Variants of a minibinder against a bacteriophage protein

The target is a bacteriophage protein, or possibly one domain of it: MIPASEARELAGPTIRERVEALEPLIRAAAEKKQRQIILHDWWANVGYEGGAAWKEAEKILKEFGYTLEFFYEERQFVDMYAIVRW

The starting design is a 94-residue minibinder: SREARAGALQQTLIKLLNALKAAAARARTVRQAETLIGENKSIISFLEGLVADPDIPEADKKFYRLFIVAFEKTVEYLEREKEKAKAAGIDGNQ

Here is the predicted structure of the unmutated complex.
């Protein structure tokens, strides 16, 4: 039987913890007088738009006054990314 | 669970897409382009299998179709770069 601490490590961070990891990025952007951050990789932590994890992340962010939006752009490559705005 | 497996696959696909796009932007030779084309096509073939699987939820299939388009766009870029490299004589053994 594995210890509970090992089981928690295998489960990984909660959705709230993944959202809270954005705080340093939000703070840095705000210090540069920006009103958004563009997230090319982070959205992998909450999955596709409309999924349960995405909706939970969106709800948490909204509690603090942020919006979460998914974008798709088709140029030479396809870019998929999230934007958190304030 | 099914949701956990779908989440892990999604994370892998995002990481693979970003890594393969970065590699495609750096490709200079016919051999480099051909290798990357093959890798992208293997992933496309895998995703097409998931889209065809009746046990996969439609919400997940919508996501897999977005990735198919994304990997196909990378292949299109690489096919153009391969033709440029052929015209320039940069086959990968220089």
């Amino acid at each position: 039987m594995i210890p509970a601490s090992e089981a928690r490590e295998l489960a990984g961070p909660t959705i709230r913890e993944r959202v809270e990891a954005l705080e340093p990025l939000i703070r840095a952007a705000a210090e540069k007088k920006q009103r958004q951050i563009i997230l090319h990789d982070w959205w992998a932590n909450v999955g596709y738009e409309g999924g349960a994890a995405w909706k939970e992340a969106e709800k948490i962010l909204k509690e603090f006054g942020y919006t979460l939006e998914f974008f798709y752009e088709e140029r030479q490559f396809v870019d998929m990314y999230a934007i958190v705005r304030w | 669970s099914r949701e956990a497996r779908a989440g892990a696959l999604q994370q892998t696909l995002i990481k693979l897409l970003n890594a393969l796009k970065a590699a495609a932007a750096r490709a200079r030779t016919v051999r480099q382009a051909e290798t990357l084309i093959g890798e992208n096509k293997s992933i496309i073939s895998f995703l097409e299998g998931l889209v065809a699987d009746p046990d996969i939820p439609e919400a997940d299939k919508k996501f897999y179709r977005l990735f198919i388009v994304a990997f196909e766009k990378t292949v299109e870029y690489l096919e153009r770069e391969k033709e440029k490299a052929k015209a320039a004589g940069i086959d990968g053994n220089q």

Every structure here is predicted, and every binding outcome is inferred from those predictions rather than measured.

1. Ala70Tyr, in the binder's third helix, is expected to hurt binding severely. The original alanine rests against the target's Val78, whereas the tyrosine variant cannot be placed on the target with confidence. The large ring may not fit where a methyl group did, though there are no reliable new contacts to check. The starting design stays.

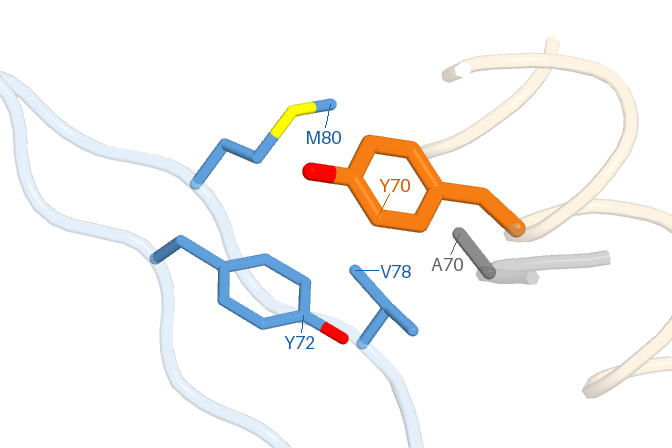
Ala70Tyr, with the old side chain in gray, the new one in orange, and target residues Tyr72, Val78 and Met80 in blue. Only one of the repeated predictions is pictured each time, with dashes for its possible hydrogen bonds; the text counts only contacts that most of the models share.

2. Leu66Val, also in the third helix, is predicted to be neutral. Leucine touches the target's Tyr72 and Met80; the shorter valine keeps Met80 and trades Tyr72 for Tyr48. One hydrophobic contact seems to stand in for another, and leucine is retained.

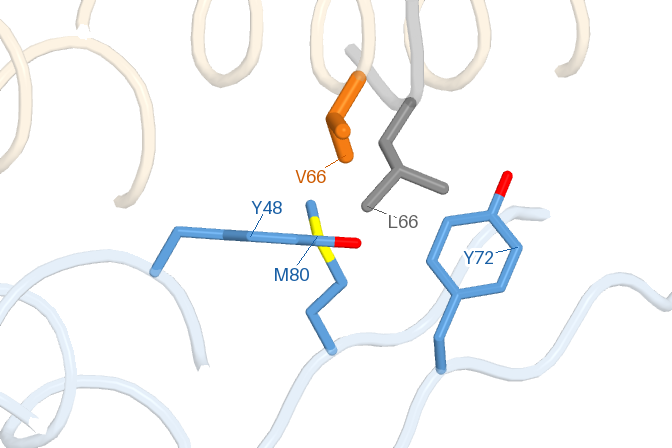
Leu66Val beside the target's Tyr48, Tyr72 and Met80.

3. Gly7Ile, in the first helix, comes out ahead in the prediction. Glycine has no consistent contact with the target, while isoleucine reaches its helical residue Asn45. The binder's Gln11 also picks up Asn45 and its Phe63 meets target Phe70, although its Ile14 and Lys73 lose target Ala44 and Phe77, respectively. The added side chain plausibly fills empty space, and replacing glycine may also steady the helix. This becomes the best design so far.

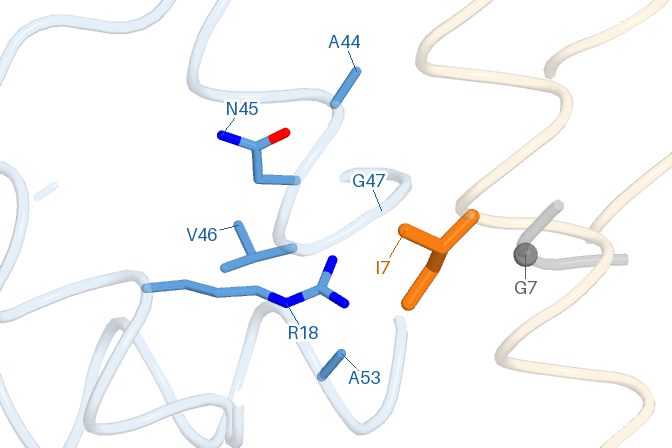
Gly7Ile with target residues including Ala44, Asn45, Val46 and Gly47.

4. With Ala24Lys, farther along the first helix, the predicted effect is strongly negative. Both side chains touch Phe77 in a target loop, but with lysine the binder's Thr74 loses that ring and its Lys73 loses target Val78. A long, charged residue probably crowds the loop and disturbs its fit against the third helix. Alanine stays.

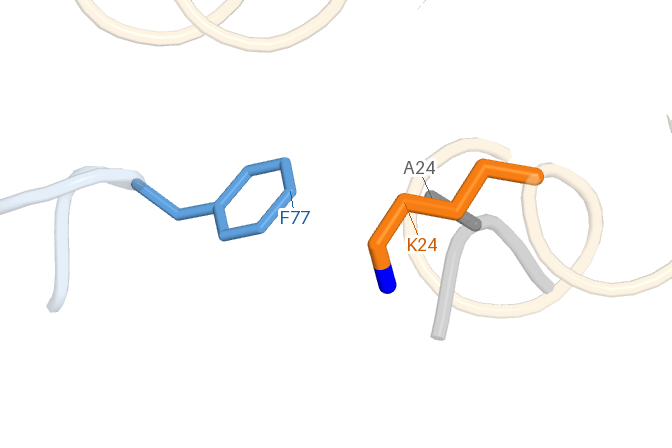
Ala24Lys next to the target's Phe77.

5. Gln10Ile/Val69Arg, which edits the first and third helices together, gives a better predicted binder. Gln10 touches the target's Gly47 and hydrogen-bonds to the backbone of its Tyr48; isoleucine instead lies against Trp43, Ala44 and Tyr48, a largely hydrophobic patch. Val69 only grazes the target, whereas arginine forms a salt bridge with its Glu74. The binder's Lys73 also gains a hydrogen bond to the backbone of target Arg75. Both edits make chemical sense, but this variant cannot divide the credit. Both are carried forward.

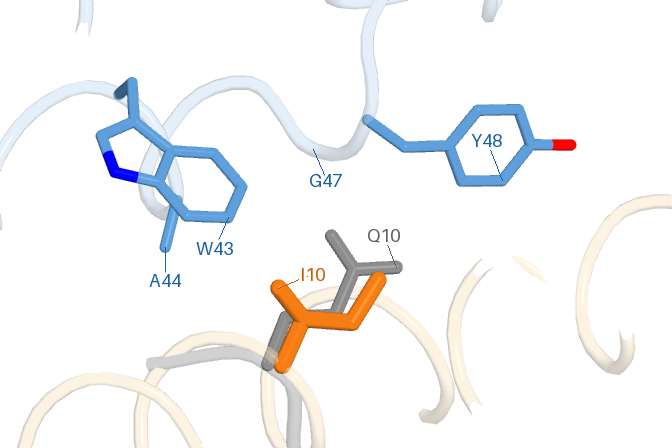
Gln10Ile among the target's Trp43, Ala44, Gly47 and Tyr48.

6. Asp60Glu, in the third helix, is expected to help. Aspartate hardly reaches the target's Tyr48, while glutamate, with the same charge and an extra methylene, settles against it. The benefit therefore seems to come from reach. Nearby contacts grow too: the binder's Glu3, Ile7 and Phe63 pick up the target's Ala52, Val46 and Glu49, respectively. Glu60 joins the best design so far.

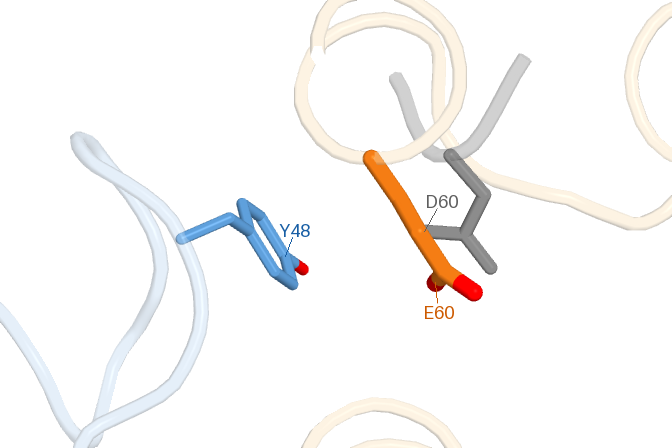
Asp60Glu alongside the target's Tyr48.

7. Ile14Leu, in the first helix, is predicted to be beneficial. Isoleucine touches the target's Trp43, and leucine keeps that contact while adding Asp41. A salt bridge also appears between binder Lys62 and target Glu49. The two side chains are the same size, but leucine branches farther from the backbone, which may suit both this surface and the helix itself. The edit is kept.

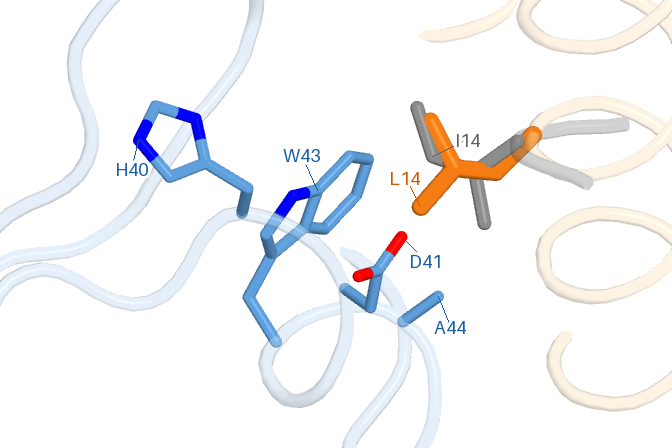
Ile14Leu with the target's His40, Asp41, Trp43 and Ala44.

8. Ile10Met/Phe63Met comes out level with the best design so far in the prediction. In the first helix, Met10 holds the target's Gly47 and Tyr48 but gives up Trp43 and Ala44. In the third, Met63 keeps phenylalanine's aromatic partners, Trp43, Tyr48 and Phe70, and drops Glu49. The binder also loses Glu3's hydrogen bond to Tyr48, Lys62's salt bridge and Leu66's contact with Phe70. Flexible, nonpolar methionines may cover enough of the patch to compensate, though their separate effects are unknown. Neither is adopted.

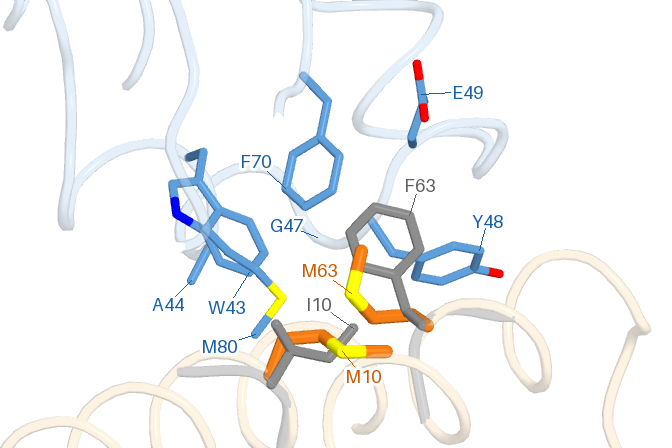
Ile10Met/Phe63Met with target residues including Trp43, Ala44, Tyr48 and Phe70.

9. Ala70His makes little difference to predicted binding. Histidine keeps alanine's contact with target Val78, adds Phe77 and hydrogen-bonds to the Val78 backbone, while the binder's Leu66 and Lys73 gain contacts nearby. In exchange, binder Lys21 loses its own hydrogen bond to that backbone, and binder Ala24 and Ile7 lose target Phe77 and Asn45, respectively. It looks like an even trade, and Ala70 remains.

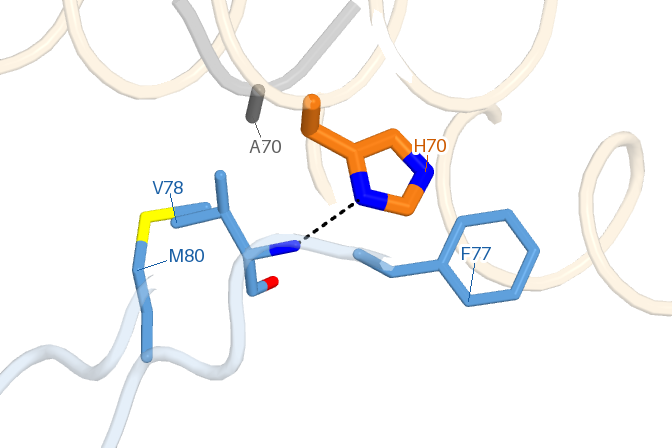
Ala70His near the target's Phe77, Val78 and Met80.

10. Ile10Gln, which restores the starting residue, yields a poorer predicted binder. Isoleucine spans the target's Trp43, Ala44, Gly47 and Tyr48, but glutamine touches only Gly47. Binder Leu14 gains target Ala44, while the binder's Glu3 loses its hydrogen bond to Tyr48 and its Lys62 loses the salt bridge. Those polar links also vanish in variant 8 without a penalty, so lost hydrophobic packing is the likelier cause. With Arg69 unchanged, this comparison supports Ile10 in its own right, and it stays.

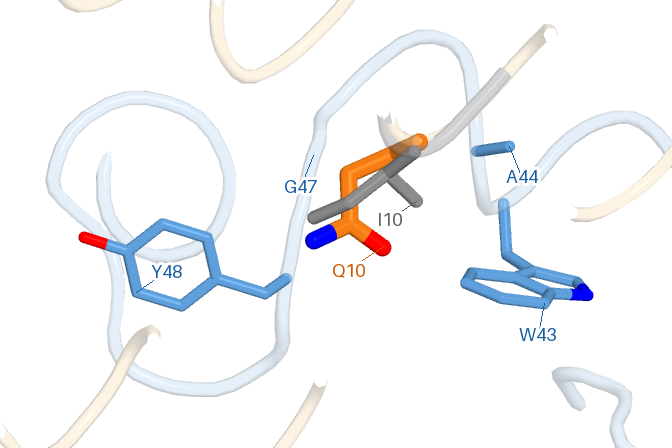
Ile10Gln facing the target's Trp43, Ala44, Gly47 and Tyr48.

11. For Lys73Leu, in the third helix, the predicted effect is negligible. Lysine hydrogen-bonds to the backbone of target Arg75 and leans on Val78. Leucine's side chain cannot make that bond, but it lies against Glu74, Phe77 and Val78. Broader packing apparently offsets the lost polar contact. The best design so far keeps lysine.

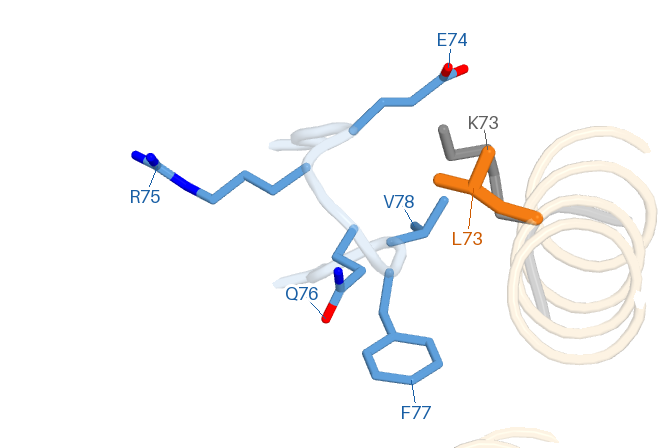
Lys73Leu beside the target stretch from Glu74 to Val78.

12. Phe63Ile is expected neither to help nor to hurt. Isoleucine still meets the target's Trp43, Tyr48 and Phe70, though no longer Glu49. Once again, binder Glu3 loses its hydrogen bond to Tyr48 and binder Lys62 its salt bridge. The target's aromatic cluster seems to accept a hydrophobic partner without a ring. Phenylalanine is retained.

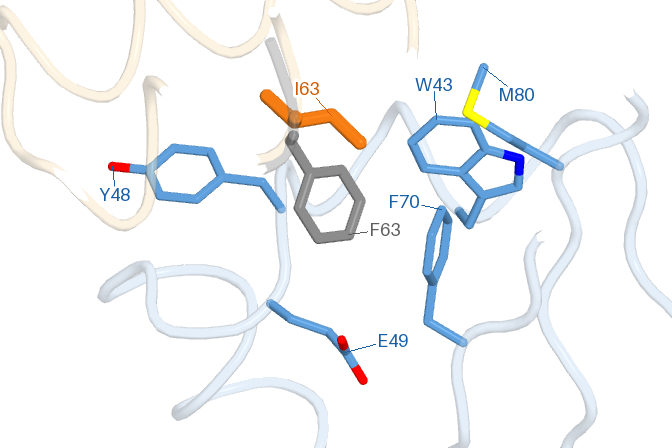
Phe63Ile among the target's Trp43, Tyr48, Glu49, Phe70 and Met80.

13. Tyr77Asn, farther along the third helix, is an equally good predicted binder, more or less. Like tyrosine, asparagine touches the target's Gln76 and Phe77, and it adds hydrogen bonds to the side chain and backbone of Gln76. Binder Lys73 gains contact with the same target residues but loses its bond to the Arg75 backbone. This loop appears to accommodate either a ring or a small amide. The edit is not carried forward.

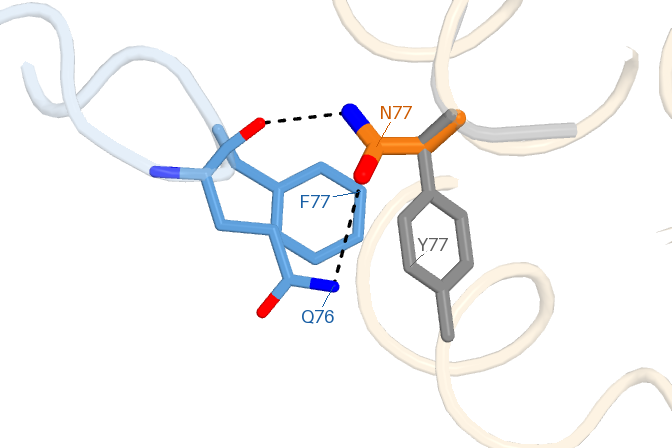
Tyr77Asn with the target's Gln76 and Phe77.

14. Ala70Tyr, now made in the best design so far, comes out behind in the prediction. Tyrosine touches the target's Phe77 as well as Val78, and the binder gains other contacts, including a salt bridge from its Lys73 to target Glu74. However, its Ile7, Lys21 and Ala24 suffer the same losses as with histidine. Unlike histidine, tyrosine supplies no replacement hydrogen bond to the Val78 backbone, which may explain why only the smaller ring is tolerated. Alanine stays.

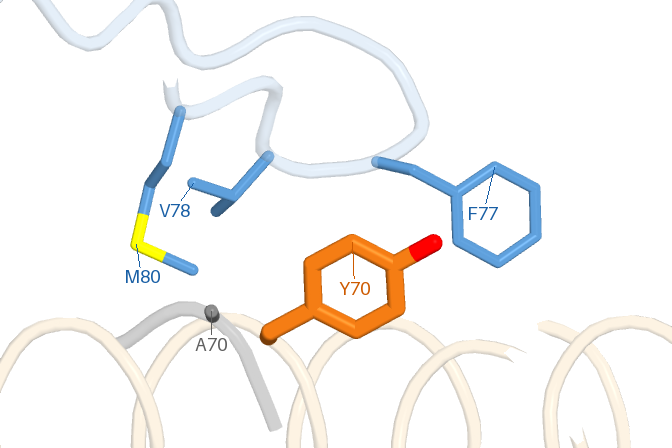
Ala70Tyr beside the target's Phe77, Val78 and Met80.

15. Ala59Gly, in the third helix, is predicted to be neutral. Alanine sits against the target's Tyr48 and Gly50, whereas glycine merely brushes Tyr48, and binder Glu3 loses its hydrogen bond to that tyrosine. The methyl group seems to contribute little, but removing it offers no advantage, so it remains.

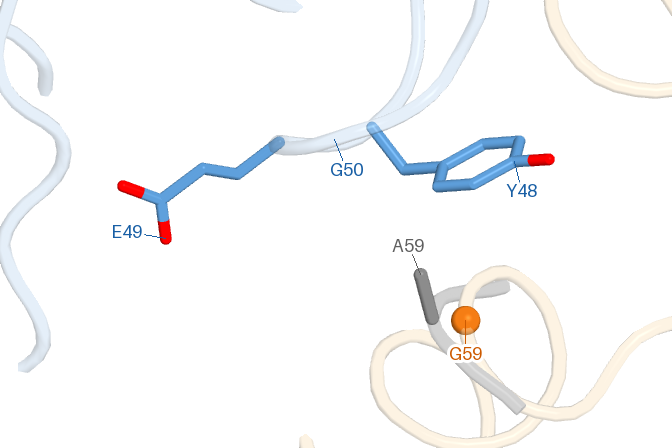
Ala59Gly near the target's Tyr48, Glu49 and Gly50.

16. Phe63Leu/Leu66Val, which shrinks neighboring side chains on the third helix, leaves predicted binding about the same. Leu63 keeps the target's Trp43, Tyr48 and Phe70 but not Glu49, and Val66 keeps Tyr72 while exchanging Phe70 for Met80. Binder Glu3 no longer rests on target Ala53, and the binder's Lys62 salt bridge disappears. As with earlier edits at these positions, staying hydrophobic appears to be enough. Neither edit is kept.

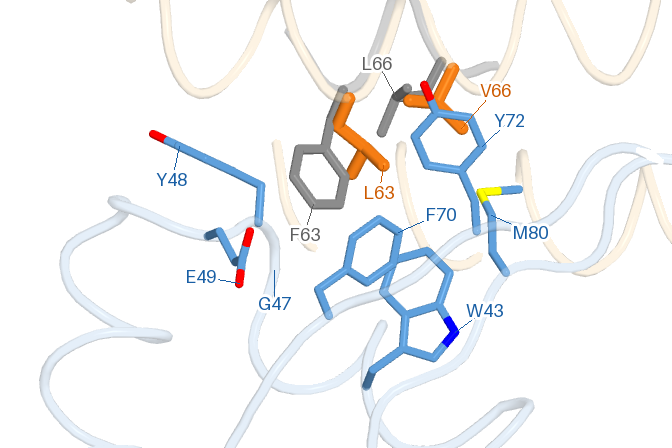
Phe63Leu/Leu66Val with target residues including Trp43, Tyr48, Phe70, Tyr72 and Met80.

The best design overall is variant 7, which carries Gly7Ile/Gln10Ile/Ile14Leu/Asp60Glu/Val69Arg. It is a far better predicted binder than the starting design, and its interface is modelled with confidence.

Its sequence is: SREARAIALIQTLLKLLNALKAAAARARTVRQAETLIGENKSIISFLEGLVADPDIPEAEKKFYRLFIRAFEKTVEYLEREKEKAKAAGIDGNQ

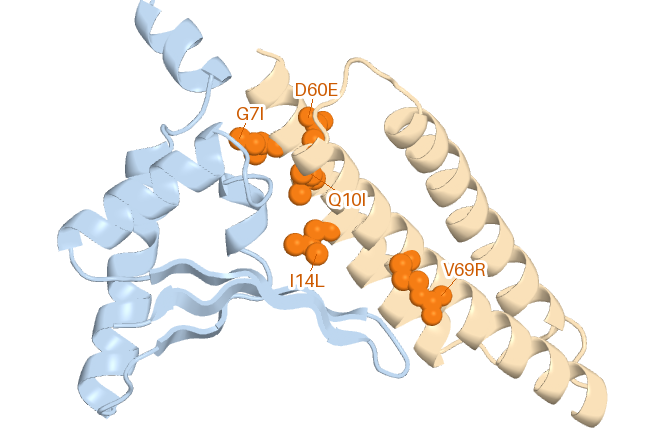
The whole final complex, with the target in pale blue, the binder in pale orange and the side chains that differ from the start as orange spheres.

The predictions favor a binder that covers the target's surface from Trp43 to Tyr48 with well-fitted, mostly hydrophobic side chains. On the binder's first helix, that means isoleucine over glycine at 7, isoleucine over glutamine at 10, and leucine over isoleucine at 14. On the third helix, glutamate at 60 reaches target Tyr48 better than aspartate does. Arginine at 69 pairs with target Glu74, although its contribution is never tested alone.

Other binder positions are more forgiving. Positions 63 and 66 face the target's aromatic residues and accept each hydrophobic replacement tried. Position 59 takes alanine or glycine, 73 lysine or leucine, and 77 tyrosine or asparagine. The polar links from binder Glu3 to target Tyr48 and from binder Lys62 to target Glu49 can be lost with little predicted cost.

Around the target's Phe77 and Val78, the predictions favor keeping binder positions 24 and 70 small and the Val78 backbone hydrogen-bonded, as it is by binder Lys21. Alanine serves at both, and histidine at 70 only breaks even. The edits to avoid there are lysine at 24 and tyrosine at 70, both of which are expected to weaken binding.